# Tuning a minibinder against a Streptomyces dehydratase

The target was a putative pterin-4-alpha-carbinolamine dehydratase from an unclassified Streptomyces, and the binder was an 89-residue miniprotein. Every structure and binding outcome here was computed rather than measured.

Target sequence: MPSDPLSQKEIEDRLRELPGWAFGDDRIERTYRVGTHRDAGALVAHICAVQDELNHHSELTLGYNTVRLSVNSHDAGDVVTEQDFGLAERVEALAPAHGAS

Starting design: DEEEEDLSEDAKFFKSVVKEFNDAAEKADDADSNYRILEYMIEKLAERNKKNKGFGYRVKLIPDNSKASSSGNLSKFKIELEFYPRDDQ

In silico complex, binder last:
């Protein structure tokens, strides 16, 4: 099912519940910090599995001890939708197991 | 400086690991296999990136899913390497 674009107000309201995530350029994004490069890699792998489960994928950047996600919904015209927040919430739920902050 | 050969060797190694991952991911047809391949690639990159040589790298996984009816495999990503000075971890 296609998702409807969210208004800027809706996006900002949802971001209040997701500290560390930010909105810009019609995308939401966050950078997680982990203890080791191996932890960053494990986090990326876990995020990839969740993204395939949801059939919704973000741009992921694996740094030395960071993982950055940047996402919007291509099928909605490259804007933020509820699916993007669904992914963000799933990643927030899994991040503590990797020591991510 | 005298480190330009090291940059080329590291870049060649990282590109070969990414190519190996992409080739394996295209052949894998279940999610568990794809994610073990990804974990293997990341572990190889981590082993190589064991020193601060003045350069870091970033692995970017860029969605390339233009077909909604395709499988949910990791083959939906294009993997790119980006190198940067290590001064800003």
């Amino acid at each position: 099912m296609p998702s409807d674009p969210l208004s800027q107000k809706e996006i900002e309201d949802r971001l209040r519940e997701l500290p560390g995530w930010a909105f810009g350029d019609d995308r939401i994004e966050r950078t997680y910090r982990v203890g080791t490069h191996r932890d960053a890699g494990a986090l990326v792998a876990h995020i990839c599995a969740v993204q395939d489960e949801l059939n919704h994928h973000s741009e992921l950047t694996l740094g030395y001890n960071t993982v950055r996600l940047s996402v919007n919904s291509h099928d909605a015209g490259d804007v933020v939708t509820e699916q993007d927040f669904g992914l963000a919430e799933r990643v927030e739920a899994l991040a503590p197991a990797h020591g991510a902050s | 400086d005298e480190e330009e050969e090291d940059l080329s060797e590291d870049a060649k190694f990282f590109k070969s690991v990414v190519k190996e991952f992409n080739d394996a991911a295209e052949k894998a047809d279940d999610a568990d296999s794809n994610y073990r391949i990804l974990e293997y690639m990341i572990e190889k990159l981590a082993e190589r990136n064991k020193k601060n040589k003045g350069f870091g790298y970033r692995v970017k996984l860029i969605p390339d899913n233009s077909k909604a009816s395709s499988s949910g495999n990791l083959s939906k990503f294009k993997i790119e390497l980006e190198f940067y000075p290590r001064d800003d971890q």

The starting design met the target mainly with a helix and a strand. Along its second helix, Y35, L38, I42 and A46 lay against a target helix running past H37, A45 and C48. Its first strand paired with a target strand, V59 and L61 making backbone hydrogen bonds to target L62 and L60, respectively. From the second strand, F77 reached target C48 and H57.

Each step modified the template, meaning the best design so far. Residues belong to the binder unless labelled as the target's.

## Step 1: N49Q

N49, on the second helix, grazed target H37 and Y64. Computed binding for N49Q was essentially unaltered, and the template stayed. The longer glutamine found no stable partner, and Y35 lost contact with target A49, apparently at little cost.

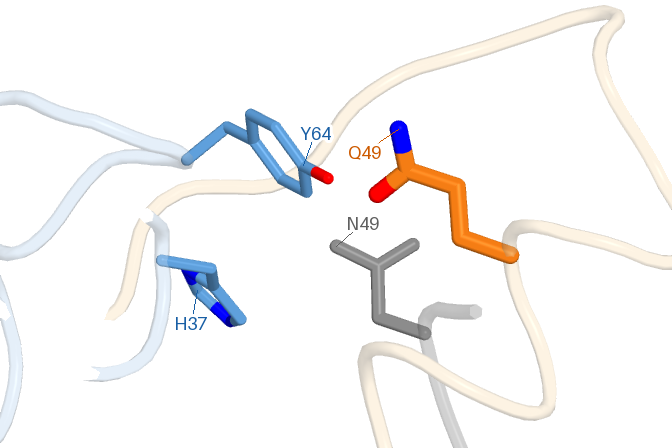
N49Q beside target H37 and Y64, with the old side chain gray, the new one orange and target residues blue. In every panel, a dashed line is a polar contact in that particular model; the text follows the consensus of the predictions, so the two can differ.

## Step 2: E39P and Y57F

Helical E39 brushed target A45, while Y57, on the first strand, rested against target H37 and hydrogen-bonded to it. Under this variant, interaction was predicted to be disfavoured, and the pair was dropped. No reliable pose emerged. Proline can disrupt a helix and phenylalanine lacks tyrosine's hydroxyl, so either could have been responsible.

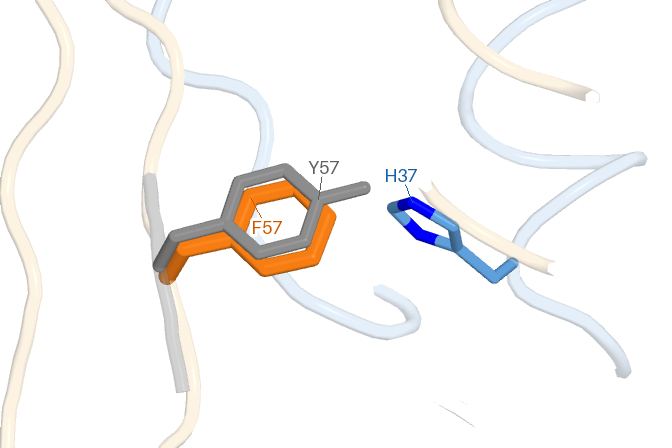
Y57F beside target H37.

## Step 3: N49S and L61M

N49 lightly touched target H37 and Y64, and L61 held target L60 through its backbone. Adding N49S and L61M was expected to make binding no different, so neither was kept. Serine settled against target Y64, while methionine preserved the backbone bond and also packed against target L60. The extra contacts brought no evident gain.

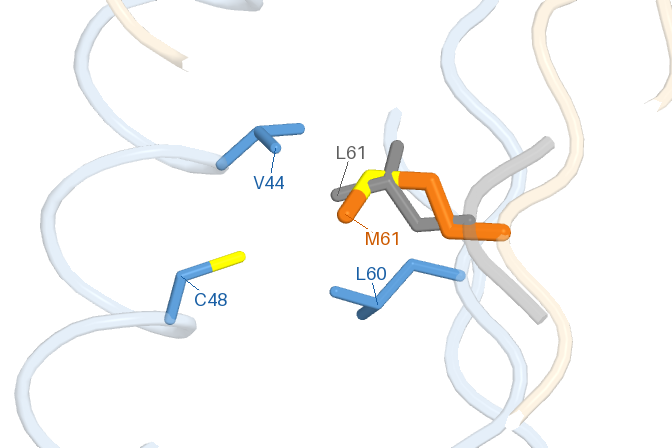
L61M with target V44, C48 and L60.

## Step 4: Y35L and F77Y

Y35 lay against target C48 and A49, hydrogen-bonding to target D52 and the C48 backbone. F77 contacted target C48 and H57. In the predictions, this variant performed better than the template and replaced it.

L35 retained only the contact with target A49, and K60 left target T61. Y77 kept the ring's packing and added a hydrogen bond to target Q51. That bond may have outweighed the losses, although neither substitution was tested alone.

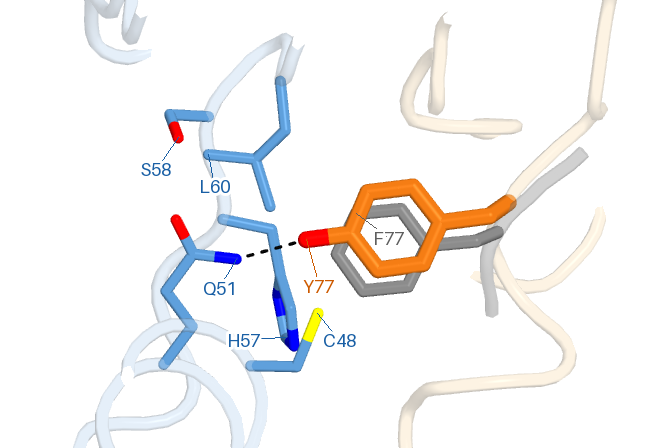
F77Y with target C48, Q51 and H57.

## Step 5: A31K

A31, on the second helix, only just reached target D52. A31K made predicted binding no different and was left out. Despite the opposite charge nearby, lysine formed no lasting contact, perhaps because it remained mobile in solvent.

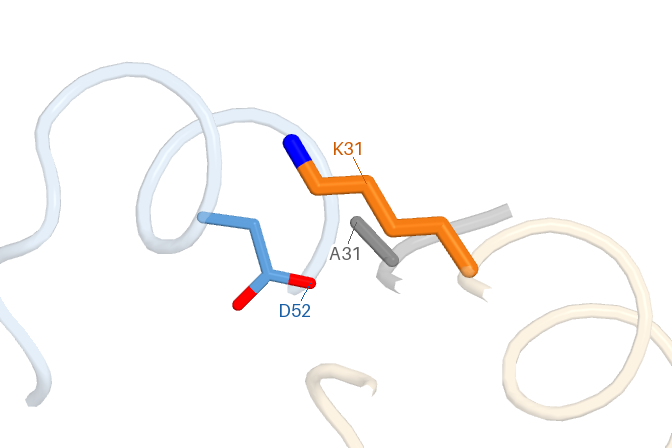
A31K near target D52.

## Step 6: L38V and V59Q

L38 leaned on target C48, and V59 both packed against and backbone-bonded to target L62. Computed binding for the pair was far weaker, so the template stood. The variant had no dependable pose. Shortening the helix residue or putting a polar amide beside a target leucine could each have spoiled hydrophobic packing.

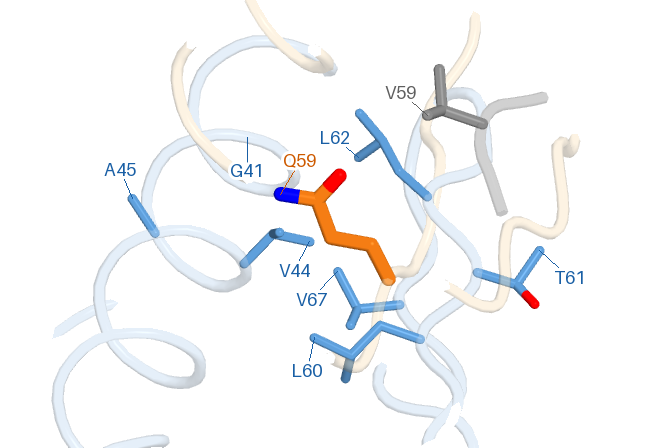
V59Q laid onto the earlier design's pose, with target V44, L60 and L62.

## Step 7: V59W and Y77N

V59 adjoined target L62, while Y77 engaged target C48, H57 and Q51. With these substitutions, interaction was predicted to be strongly disfavoured, and both were discarded. The binder could not be placed with confidence. Tryptophan may have been too bulky, and asparagine gave up the ring's surface and reach.

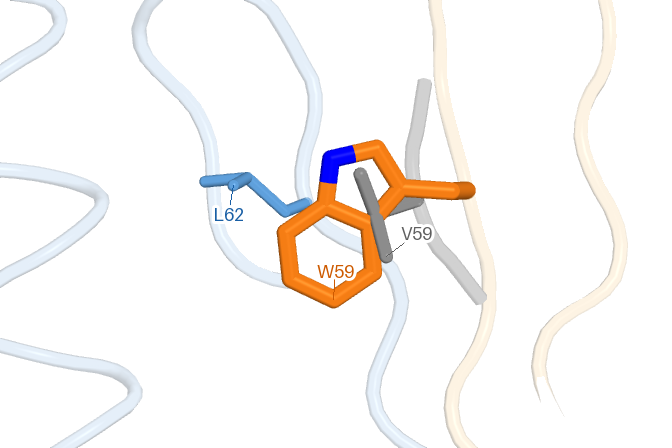
V59W beside target L62.

## Step 8: P63E and N73H

P63, on the first strand, nestled against target H57, S58 and E59, and loop residue N73 hydrogen-bonded to target N55. Adding this pair was expected to weaken binding, so it was not retained. The pose was uncertain, but repulsion from target E59 or loss of the loop's hydrogen bond could explain the decline.

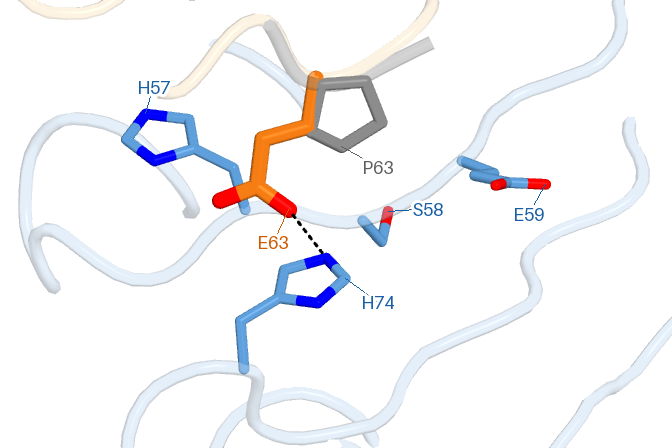
P63E with target H57, S58, E59 and H74.

## Step 9: L35I

L35 rested on target A49. The modelled L35I variant performed on par with the template, which stayed. Isoleucine merely skimmed target A45, suggesting that the exact shape of this side chain mattered little.

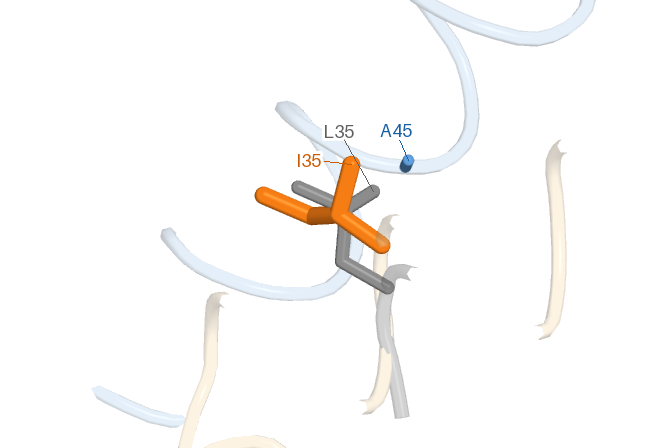
L35I near target A45, with the old binder laid onto the new pose.

## Step 10: R58F

R58, on the first strand, lay across target T61. R58F made modelled binding no different and was not adopted. The ring covered target T61 and G63, so packing here did not seem to require a charged residue.

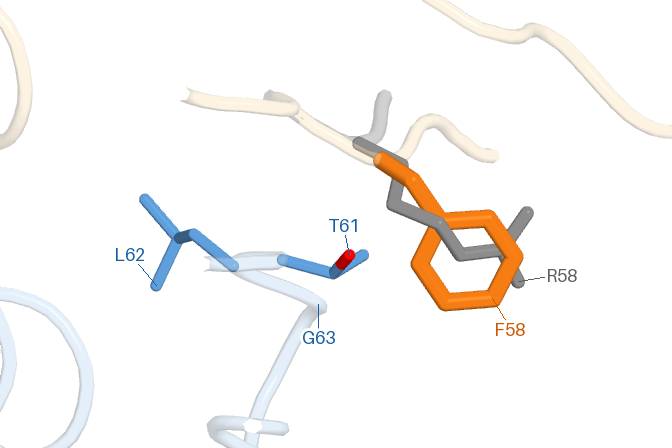
R58F with target T61, L62 and G63.

## Step 11: A46V

A46, on the second helix, touched target H37. Computed binding for A46V was far tighter, making it the new template.

Valine reached both H37 and R38 of the target. Elsewhere, L35 gained contact with target C48 and S75 with target H57, while V59 stopped packing against target L62. The two added methyl groups probably filled spare room between the helices and slightly reseated the binder.

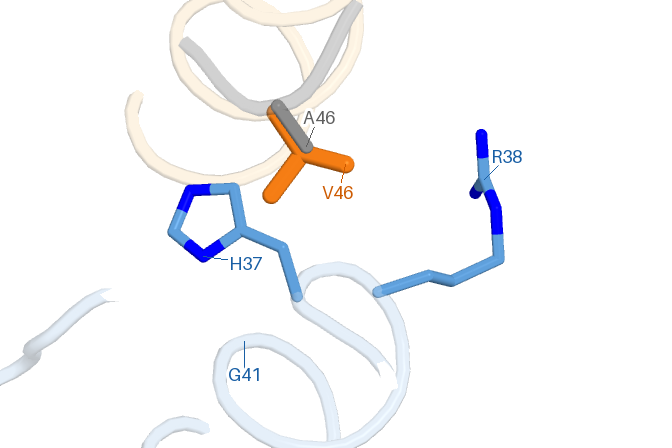
A46V with target H37, R38 and G41.

## Step 12: E47L and L61V

Helical E47 formed a salt bridge with target R38, and L61 paired with target L60. Under this variant, predicted interaction was heavily disfavoured, and the template remained.

L47 scarcely reached target R38. V61 kept its backbone bond and added packing with target L60, and V59 and Y77 also gained contacts. The lost salt bridge was therefore the likelier cause, though valine's share could not be separated.

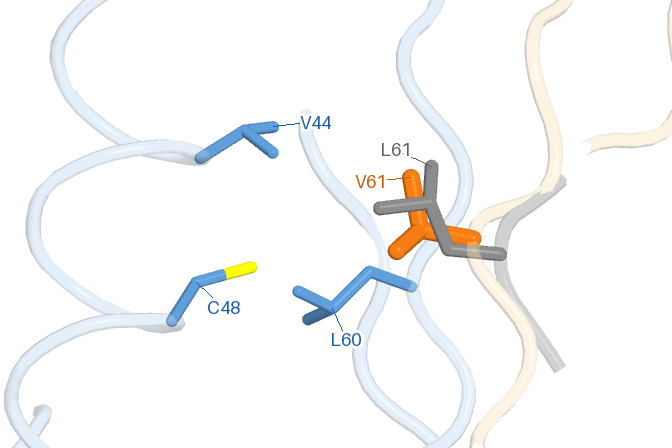
L61V with target V44, C48 and L60.

## Step 13: V59F and L61I

V59 and L61 supplied the backbone bonds to target L62 and L60. Adding V59F and L61I was expected to make binding much weaker, and neither was carried forward.

Both bonds survived, and F59 pressed against target L62. However, Y57 lost its hold on target H37, even as N49 gained a hydrogen bond to that histidine and Y77 one to target D52. The large ring at 59 may have displaced nearby Y57.

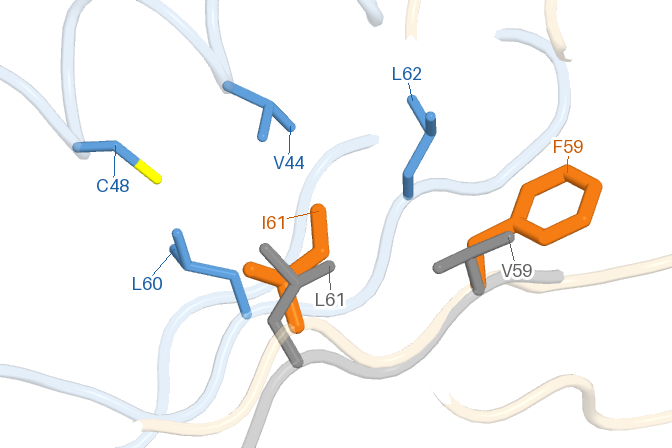
L61I and V59F with target V44, C48, L60 and L62.

## Step 14: Y57R and V59I

Y57 held target H37 by packing and a hydrogen bond, and V59 paired with target L62. In the predictions, this variant performed far worse than the template and was set aside.

Arginine abandoned target H37 and only brushed target L62, G63 and Y64. I59 kept the backbone bond and packed against target L62, while K60 regained target T61. Losing the tyrosine plausibly hurt, but so might extra bulk at 59.

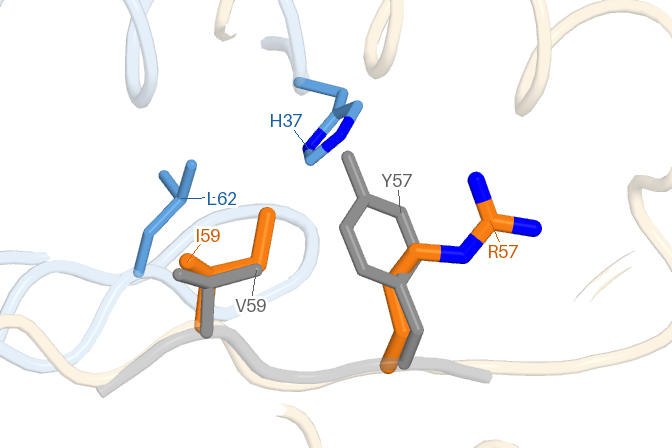
V59I and Y57R with target H37 and L62.

## Step 15: E43D and L61I

Helical E43 also made a salt bridge to target R38, while L61 bonded to the backbone of target L60. E43D with L61I made predicted binding no different, leaving the template in place. Both interactions persisted, and Y77 picked up packing with target H57. A shorter acid apparently sufficed, and the tolerance of L61I pointed to V59F as the problem in step 13.

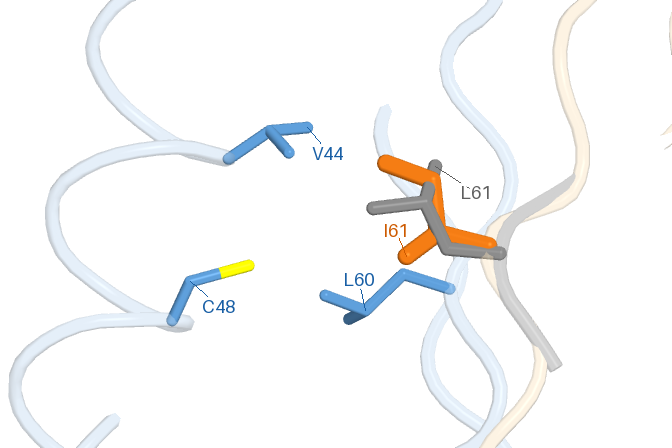
L61I with target V44, C48 and L60.

## Step 16: F21T and Y40A

Neither F21, on the first helix, nor Y40, on the second, touched the target consistently. Computed binding for the pair was tighter, and it became the template. The smaller replacements made no stable contact either, and L38 lost its packing with target C48. The contacts did not explain this gain.

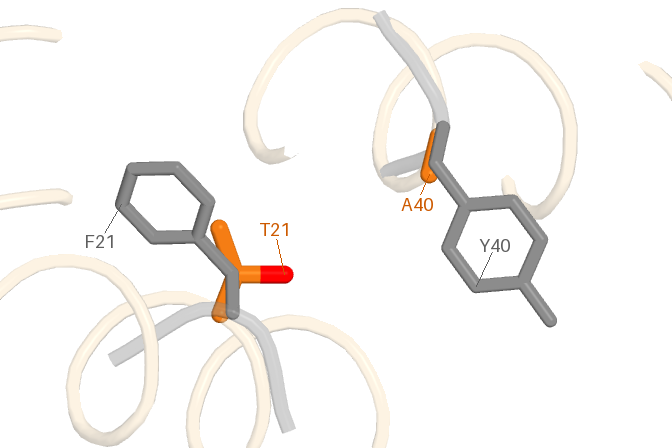
F21T and Y40A, with no target residue close enough to draw.

## Step 17: K53P and N65Y

Both positions lay in loops, K53 without a regular target partner and N65 against target H74. With this pair, interaction was predicted to be unaffected, so the template stayed. Proline grazed target Y64 and tyrosine maintained the contact with target H74, suggesting that these loop sites were permissive.

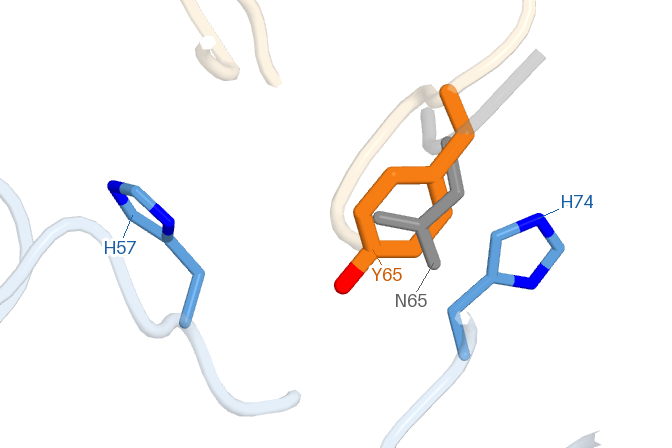
N65Y with target H57 and H74.

## Step 18: E47P

E47 paired its negative charge with target R38. Adding E47P was expected to weaken binding greatly, and it was rejected.

Proline had no persistent target contact, and E43's bridge to target R38 also vanished. L35 lost target C48 and I42 lost target A45, although L38 and N49 gained contacts. Besides removing a charge, proline probably distorted the helix, since it cannot donate a backbone hydrogen bond.

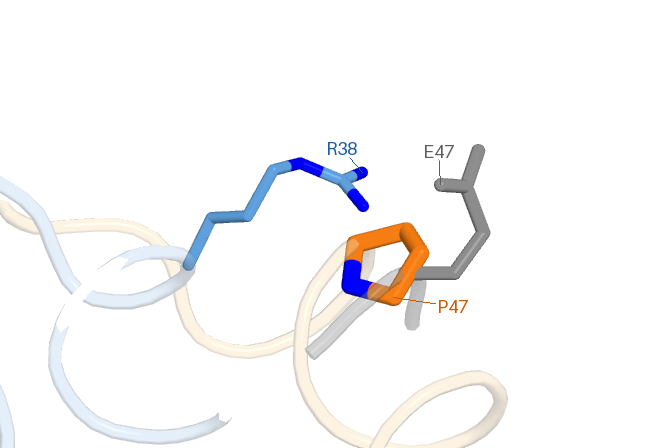
E47P beside target R38.

## Step 19: E39L and V59F

E39 made glancing contact with target A45, and V59 was backbone-bonded to target L62. The modelled variant performed far worse than the template and was not kept. L39 packed against target A45, and F59 against target L62 with its bond intact. These contacts did not explain the drop, but its resemblance to step 13 again cast suspicion on V59F.

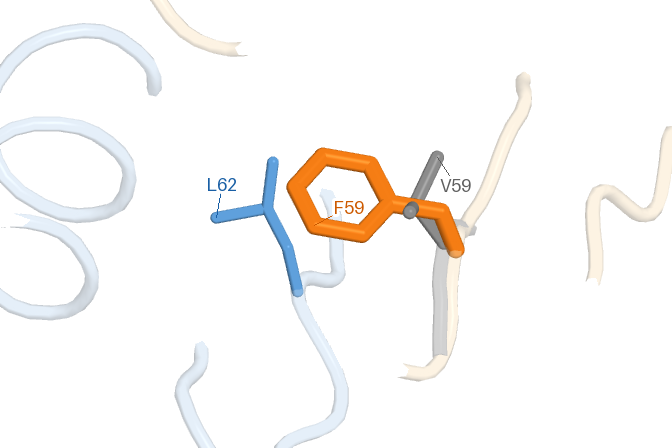
V59F beside target L62.

## The final design

The best design came from step 16. It carried F21T, Y35L, Y40A, A46V and F77Y, had a confidently modelled interface, and was predicted to bind far better than the start.

Final sequence: DEEEEDLSEDAKFFKSVVKETNDAAEKADDADSNLRILEAMIEKLVERNKKNKGFGYRVKLIPDNSKASSSGNLSKYKIELEFYPRDDQ

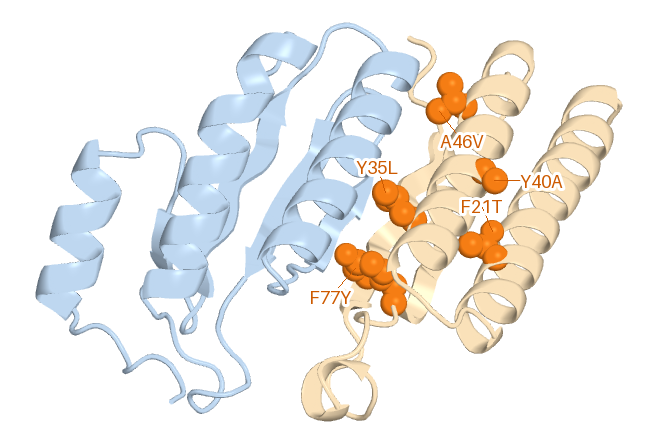
The final complex, with the target pale blue, the binder pale orange and side chains that differ from the start as orange spheres.

## What this target wants

On the binder's helix, the predictions favoured hydrophobic side chains facing the target's helix: leucine or isoleucine at 35, I42 (never varied), and above all valine in place of alanine at 46. Acids at 43 and 47 complemented target R38, with either glutamate or aspartate serving at 43. K50 remained near that same positive charge, a possible liability that went untested.

On the strands, they favoured backbone pairing through 59 and 61, with compact valine at 59 and leucine, isoleucine or methionine at 61. Around these sat Y57 on target H37, P63 against target H57 to E59, and Y77 hydrogen-bonded to target Q51.

The predictions argued against proline in the binding helix, losing the acid at 47, larger or polar residues at 59, and giving up Y57, P63 or the ring at 77, though most of those warnings came from paired substitutions.